Tuning a nanobody against KefF, one side chain at a time

KefF is the ancillary protein of a glutathione-regulated potassium efflux system in Enterobacteriaceae. The site studied here spanned helices, strands and loops, with a mixture of nonpolar, polar and charged side chains.

The target sequence: MILIIYAHPYPQHSHANKRMIEQAEQLEGVEIRSLYHLYPDFNIDIAAEQQALSRADLVVWQHPMQWYSVPPLLKLWLDKVLAHGWAYGHNARALHGKSLLWAVTTGGGVHHFDIGSHPGFEVLAQPLQATALYCGMNWLPPFVTHCTFICDDETLQAQARHYRQRLLDWQEAPRG

The starting binder, a nanobody of 112 residues: EVQLVESGGGLVQAGGSLRLSCVASGITLGIYQMAWYRQPPGNERDWVATIDGSYAVYADSVKGRFTVSRDNAKNTLYLQMNSLEPEDTATYYCWDNFRSIWGQGTLVTVSS

Here is the predicted structure of the unmutated complex.
């Protein structure tokens, strides 16, 4: 079971993320939880989210990059759903052994993240990677889609098909 | 030190072929998203192809003519370019999508 936690504040204006969701919906064994559709008032049903996580073997955090980070509702989801005593802390093992895929889109060109002297885009992954590892999850190579505002439909559709293939390859991989 | 180094560019007549290489050091290419971009003279960098694992997708302008592949034993990404046209003239760059690392580029010139 793949669970996509999808957080886009303006899903009707998304070109890249919308195409990615449409491609993922073609796969069996994929559950998509669109946070801004489920919780437009930011009142997260923690028990429902934890039940969905418990069913998943792969968890995907899919969102547009906003100010080098996640949209506010995804941050709130992390803060509330990954609770002490459930996701981490003494005897908490609810997420142990599950895989985590960060599926992030950016609006600018590929060189937009060569700012300053930092080692590039991967620095922005570190807080999420630390979160996943602290909860006992296996961090997978992220899926990154750049240039969502400036790339043409051809490019965005090709990247969305790549996303579907990444998910399908994970479903078909042997598990130990 | 993480580096991507392209090679294999040069001058070729229209209809010809070239094979570009991108050798990575300091990182393992593995199953990470890698891409080829090209920058025609006086223009911006354009996407050419992306490979994720063994699965590849191409820009429409190069479909059927270009093939991207990866040799993980040599930590090398390849771009096979066939049926080259003058409009393919550009500096070709290897790109690590997650790490946001460009190679230095290799110039391909296709003469009419």
């Amino acid at each position: 079971m793949i669970l996509i936690i999808y957080a886009h504040p303006y899903p009707q204006h998304s070109h890249a993320n919308k195409r990615m969701i449409e491609q993922a919906e073609q796969l069996e064994g994929v559950e998509i939880r669109s946070l801004y559709h489920l919780y437009p008032d930011f009142n997260i049903d923690i028990a429902a989210e934890q039940q969905a996580l418990s069913r998943a073997d792969l968890v995907v955090w899919q969102h547009p990059m906003q100010w080098y980070s996640v949209p506010p509702l995804l941050k709130l989801w992390l803060d509330k759903v990954l609770a002490h005593g459930w996701a981490y802390g003494h005897n908490a093992r609810a997420l142990h052994g599950k895989s985590l895929l960060w599926a992030v889109t950016t609006g600018g060109g590929v060189h937009h993240f060569d700012i300053g002297s930092h080692p590039g885009f991967e620095v922005l992954a570190q807080p999420l990677q630390a979160t996943a590892l602290y909860c006992g999850m296996n961090w997978l190579p992220p899926f990154v889609t750049h240039c969502t505002f400036i790339c043409d439909d051809e490019t965005l559709q090709a990247q969305a098909r790549h996303y579907r293939q990444r998910l399908l390859d994970w479903q078909e991989a042997p598990r130990g | 030190e993480v580096q991507l180094v392209e090679s294999g560019g040069g001058l070729v007549q229209a209809g010809g072929s070239l094979r570009l290489s991108c050798v990575a050091s300091g990182i393992t290419l593995g199953i990470y998203q890698m891409a080829w971009y090209r920058q025609p003279p006086g223009n911006e960098r354009d996407w050419v192809a992306t490979i994720d694992g063994s699965y590849a997708v191409y820009a429409d302008s190069v479909k059927g003519r270009f093939t991207v592949s990866r040799d993980n034993a040599k930590n090398t990404l390849y771009l096979q370019m066939n049926s080259l046209e003058p409009e393919d003239t550009a500096t070709y760059y290897c790109w690590d999508n997650f790490r946001s690392i460009w190679g230095q580029g290799t110039l391909v010139t296709v003469s009419s």

All structures and effects on binding came from computational prediction, and none was measured. A script made each change on the best design so far, called the baseline. Numbering is sequential along each chain and follows no antibody scheme.

Predicted affinity for KefF improved greatly after p.Val57Ser, in the binder's CDR2 loop. Valine had rested against the target's Ala158 and His162, while serine stayed against His162 and formed a hydrogen bond with it. A small polar group probably suited that histidine better. Binder Gln33 also traded its contacts with target Phe143 and Val144 for a hydrogen bond to Gln159. This variant became the baseline.

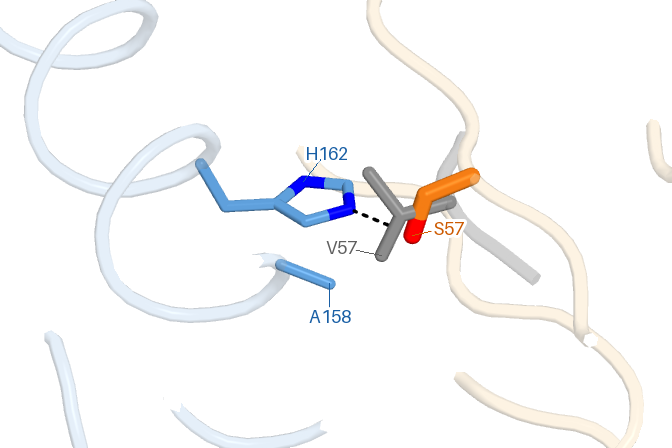
The p.Val57Ser change beside KefF Ala158 and His162, with the old side chain in gray, the new one in orange and target residues in blue. Here and below, any dashes link polar atoms that lie close in one sampled model; a bond that most other predictions lack is treated as absent in the text.

In the p.Ser57Leu variant, modelled recognition of the target was much poorer. Leucine lay against KefF Ala158 and Gln159, and the position lost its hold on His162. Like valine, leucine has no side-chain group for hydrogen bonding, which may explain why both trailed serine. Ser57 stayed.

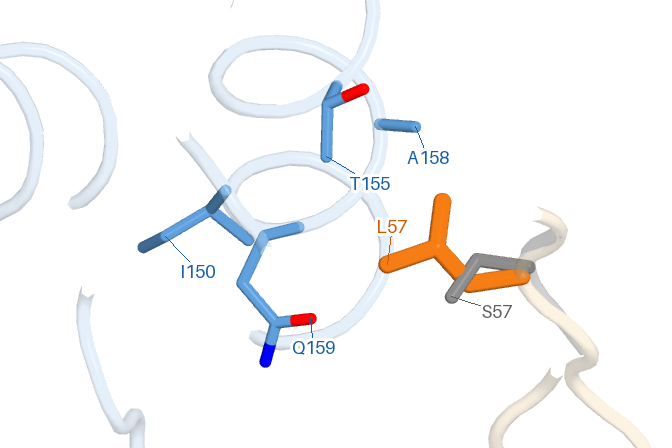
The p.Ser57Leu change near KefF Ile150, Thr155, Ala158 and Gln159, with the old binder laid onto the new pose.

For the p.Tyr55Leu variant, also in CDR2, the computed affinity improved. Leucine touched the same target residues as tyrosine, His162 and Gln165, suggesting that a compact nonpolar side chain was enough here. Binder Trp95 also gained contact with target Phe149, though the source of the improvement was unclear. Leu55 joined the baseline.

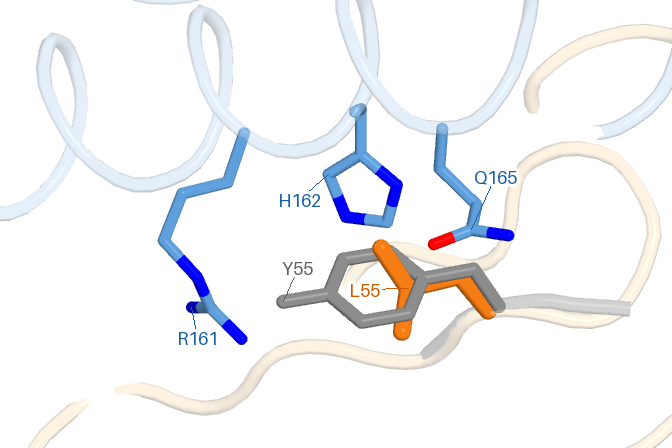
The p.Tyr55Leu change beside KefF Arg161, His162 and Gln165.

When p.Gln33Leu was introduced into the baseline's CDR1, predicted binding was weakened. Glutamine's amide had formed a hydrogen bond with KefF Gln159, whereas leucine only grazed that residue, Phe143 and Arg166. A polar link had apparently been given up with little packing in return, and the change was dropped.

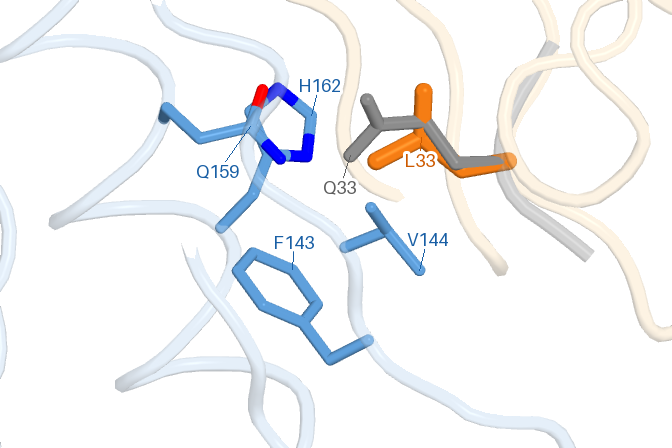
The p.Gln33Leu change among KefF Phe143, Val144, Gln159 and His162.

The CDR3 variant p.Phe98Met was predicted to be a much weaker binder than the baseline. Phenylalanine had nestled among the target's Phe121, Glu122, Ala125, Pro142 and Val144, a mostly nonpolar patch. Methionine lost touch with Ala125 and Val144, so its slim, flexible chain probably filled the space less well than a broad ring. Phe98 was kept.

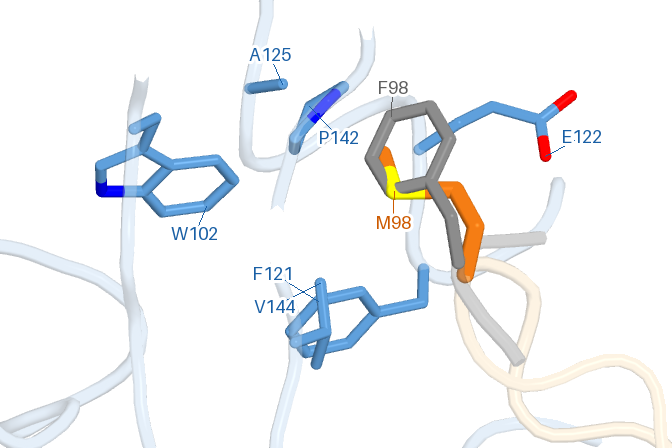
The p.Phe98Met change among KefF Trp102, Phe121, Glu122, Ala125, Pro142 and Val144.

The computed effect of p.Ile51Tyr, in CDR2, was strongly unfavorable. Neither side chain made lasting contact with KefF, so the damage was presumably indirect, perhaps from a bulky ring disturbing the loop. Among several rearrangements, neighbouring binder Asp52 lost its salt bridge to target Arg166 and formed a hydrogen bond with His162. The baseline stood.

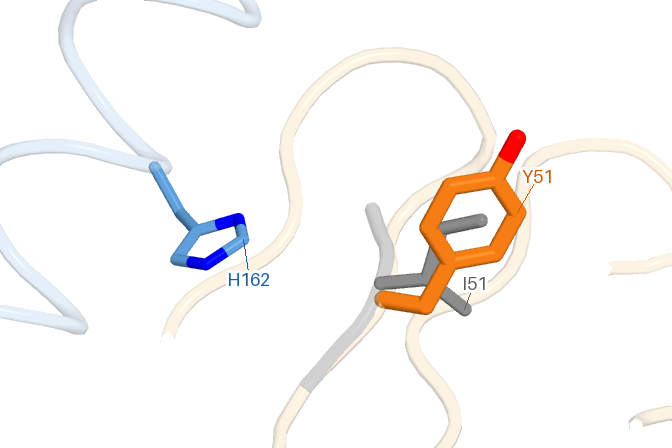
The p.Ile51Tyr change, shown with KefF His162.

Predicted affinity was sharply reduced after p.Phe98His. The variant could not be placed reliably on KefF, leaving no new contacts to interpret. Histidine is aromatic but smaller and more polar than phenylalanine, and was plausibly a poor match for the patch around target Phe121 and Pro142. The change was discarded.

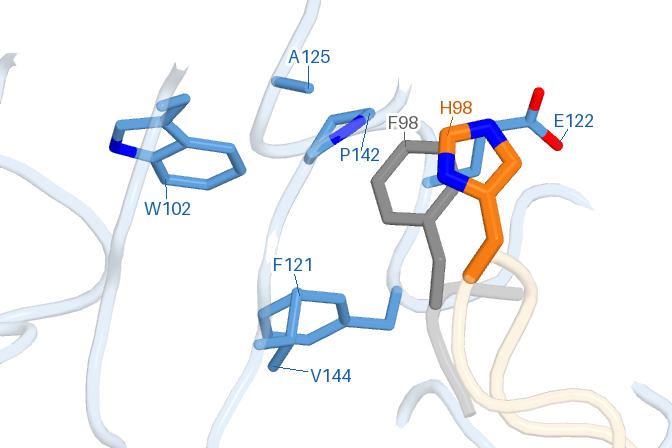
The p.Phe98His variant laid onto the earlier pose, among KefF Trp102, Phe121, Glu122, Ala125, Pro142 and Val144.

In the p.Ile51Phe variant, modelled recognition was much poorer. Position 51 again had no stable contact with KefF, yet the binder lost interactions in CDR3, including the salt bridge from its Arg99 to target Glu122. Since phenylalanine lacks tyrosine's hydroxyl, the large ring they share was the likelier problem. Ile51 remained.

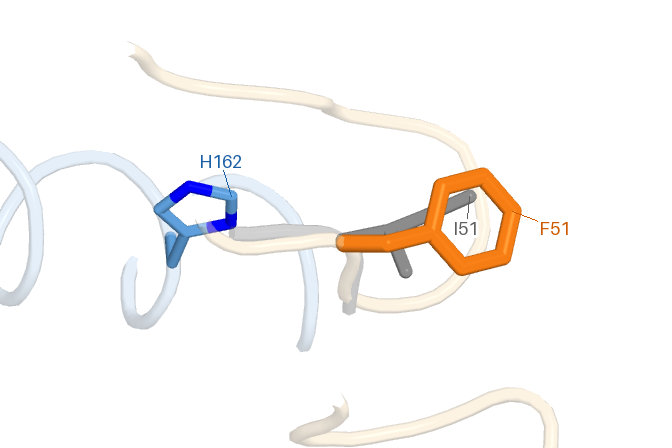
The p.Ile51Phe change, shown with KefF His162.

For the p.Gln33Asn variant, the computed affinity declined steeply. Asparagine carries the same amide as glutamine on a chain one carbon shorter, so it may have fallen short of target Gln159. The modelled complex was too uncertain to confirm this, and the baseline kept Gln33.

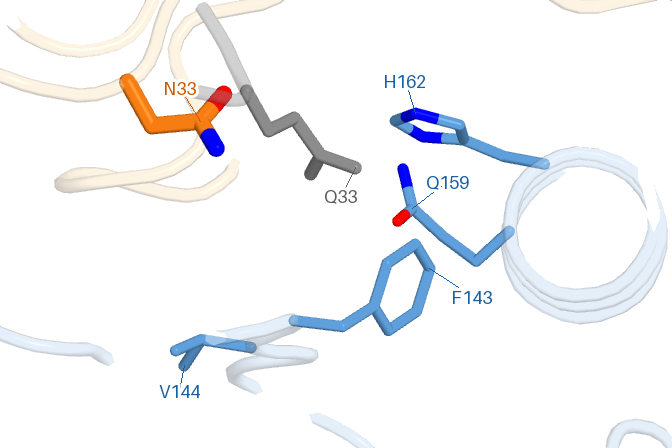
The p.Gln33Asn change among KefF Phe143, Val144, Gln159 and His162.

When p.Leu55Asp was introduced into the baseline, predicted binding was greatly weakened. No dependable binding arrangement emerged. Tyrosine and leucine had both offered a sizeable nonpolar surface to the target's His162 and Gln165, which a short, charged aspartate probably could not replace. Leu55 stayed.

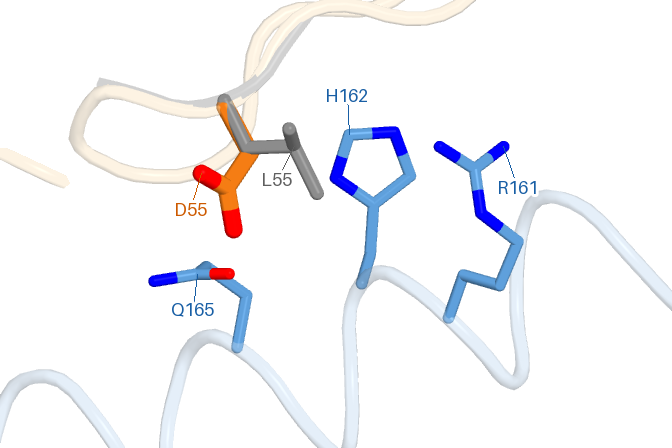
The p.Leu55Asp variant laid onto the earlier pose, beside KefF Arg161, His162 and Gln165.

As a variant of the baseline, p.Arg99Asn in CDR3 was a much weaker predicted binder. Arginine had lain along KefF Glu122 and formed a salt bridge with it, while the short, neutral asparagine scarcely reached it. The binder also shifted, losing contacts with target Phe149 and a hydrogen bond to His146. The charge pair had probably helped hold it in place, and Arg99 was retained.

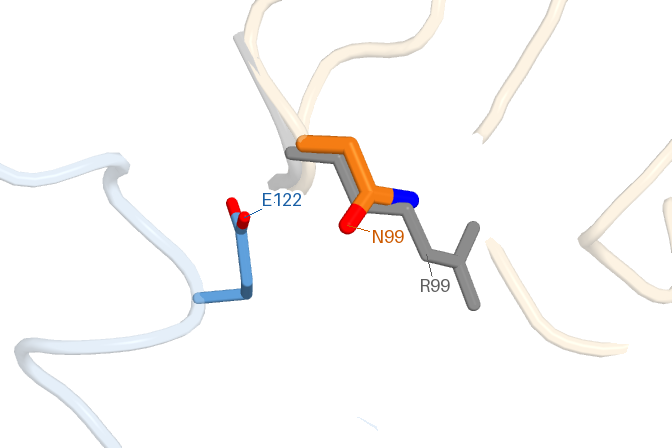
The p.Arg99Asn change beside KefF Glu122.

The computed effect of p.Ala59Arg, in CDR2, was favorable. Alanine had only brushed the target's Glu154, but arginine formed salt bridges with both Asp152 and Glu154. A long, positive side chain suited this acidic spot, apparently enough to outweigh losses elsewhere, such as the hydrogen bond from binder Ser100 to target His146. Arg59 joined the baseline.

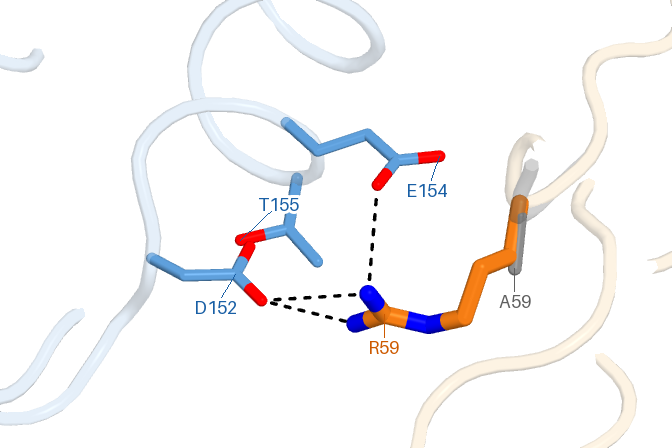
The p.Ala59Arg change beside KefF Asp152, Glu154 and Thr155.

Predicted affinity was greatly reduced after p.Asn97Asp, in CDR3. Asparagine had formed a hydrogen bond with the backbone of KefF Val144, while its own backbone bonded to target His146. Aspartate still engaged His146 but lost Val144, perhaps because a carboxylate cannot donate a hydrogen bond as an amide can. Binder Gln33 also lost its bond to target Gln159. The change was dropped.

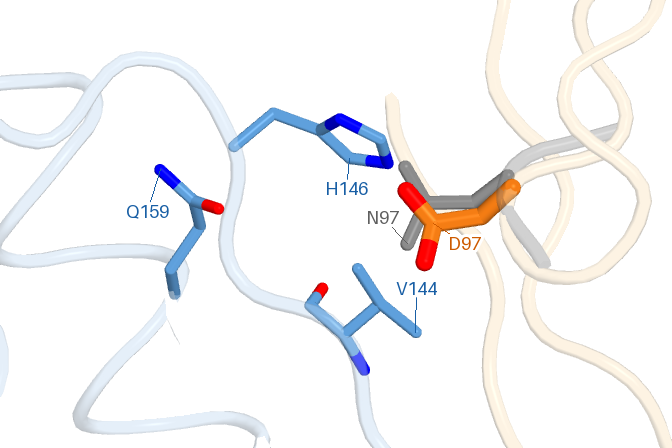
The p.Asn97Asp change near KefF Val144, His146 and Gln159.

In the CDR3 variant p.Ser100Val, modelled recognition was about as good as before. Serine had only skimmed the target's Phe113, Phe121 and His146 in this baseline, and valine settled against Ile115 and Phe121. The added nonpolar contact brought no clear benefit, so Ser100 stayed.

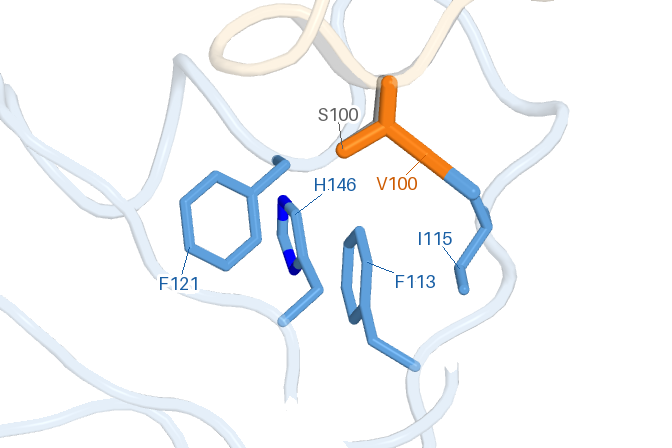
The p.Ser100Val change among KefF Phe113, Ile115, Phe121 and His146.

For the CDR2 variant p.Thr50Leu, the computed affinity held roughly steady. Threonine had leaned on KefF His162, whereas leucine made only glancing contact with it and Ala158. Binder Gln33 left target Gln159 and returned to Phe143 and the Val144 backbone, so gains and losses may have cancelled. The baseline kept Thr50.

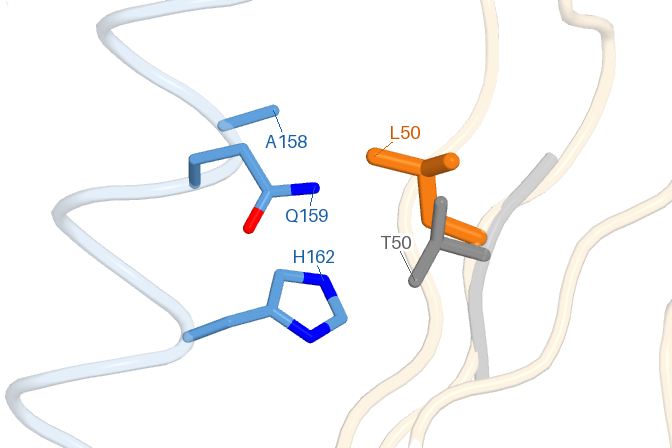
The p.Thr50Leu change near KefF Ala158, Gln159 and His162.

When p.Arg99Thr was introduced into the baseline, predicted binding was greatly weakened. Threonine still rested against target Glu122 but could not form a salt bridge. Together with the asparagine variant, this suggested that the position needed arginine's charge and reach, and that touching the glutamate was not enough. Arg99 remained.

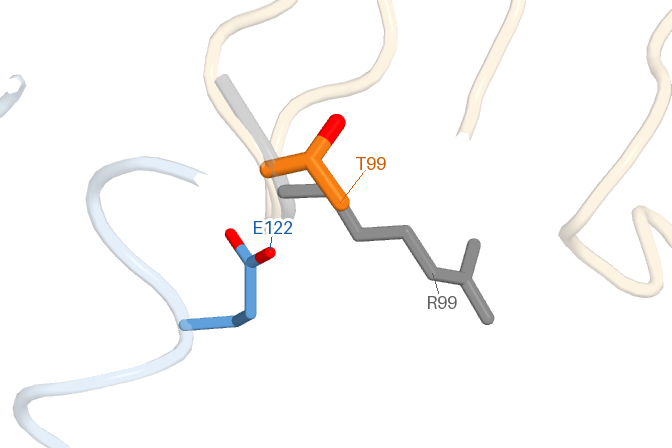
The p.Arg99Thr change beside KefF Glu122.

The CDR2 variant p.Asp52Tyr was predicted to be a much weaker binder than the baseline. Aspartate had touched KefF His162 and Arg166, forming a salt bridge with the latter. Tyrosine kept both neighbours and reached Phe143 as well, but offered Arg166 a hydrogen bond in place of an opposite charge. The extra surface seemingly did not repay that loss, and the change was discarded.

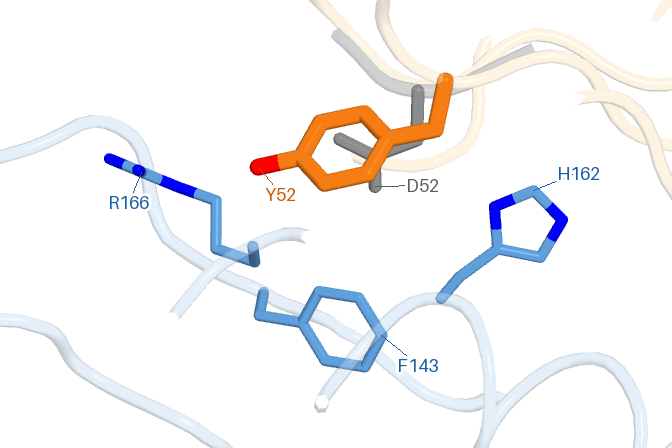
The p.Asp52Tyr change among KefF Phe143, His162 and Arg166.

The best design overall carried p.Val57Ser, p.Tyr55Leu and p.Ala59Arg. It was predicted to bind far better than the starting nanobody, and its interface was modelled with confidence.

The final sequence: EVQLVESGGGLVQAGGSLRLSCVASGITLGIYQMAWYRQPPGNERDWVATIDGSLASYRDSVKGRFTVSRDNAKNTLYLQMNSLEPEDTATYYCWDNFRSIWGQGTLVTVSS

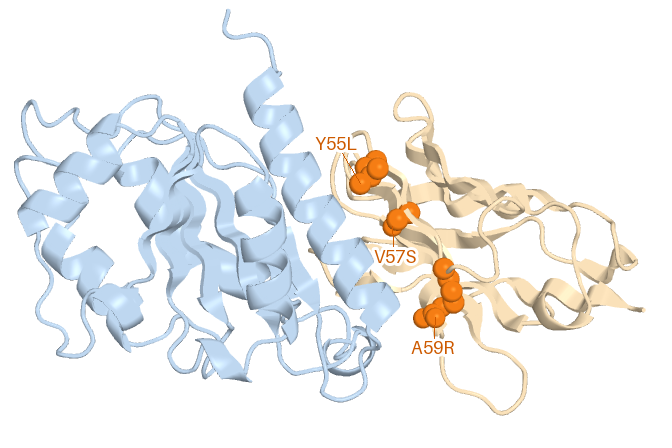
The whole final complex, with KefF in pale blue, the binder in pale orange and its changed side chains, Leu55, Ser57 and Arg59, as orange spheres.

The predictions favored a binder that answered KefF's charges, with Asp52 facing target Arg166, Arg99 facing target Glu122, and Arg59 facing target Asp152 and Glu154. They favored phenylalanine at binder position 98, in the nonpolar patch around target Phe121 and Pro142, and leucine at 55, against target His162 and Gln165. The preferred polar residues were a small serine at 57 for target His162, a full-length glutamine at 33 near target Gln159, and a neutral asparagine at 97 for the target's Val144 backbone.

Binder positions 50 and 100 tolerated leucine and valine, respectively, without clear gain. The predictions argued against neutral replacements at 52 or 99, aspartate at 55 or 97, nonpolar side chains at 33 or 57, a shorter amide at 33, and methionine or histidine at 98. They also favored keeping aromatic rings out of position 51, even though it lay outside the contact surface.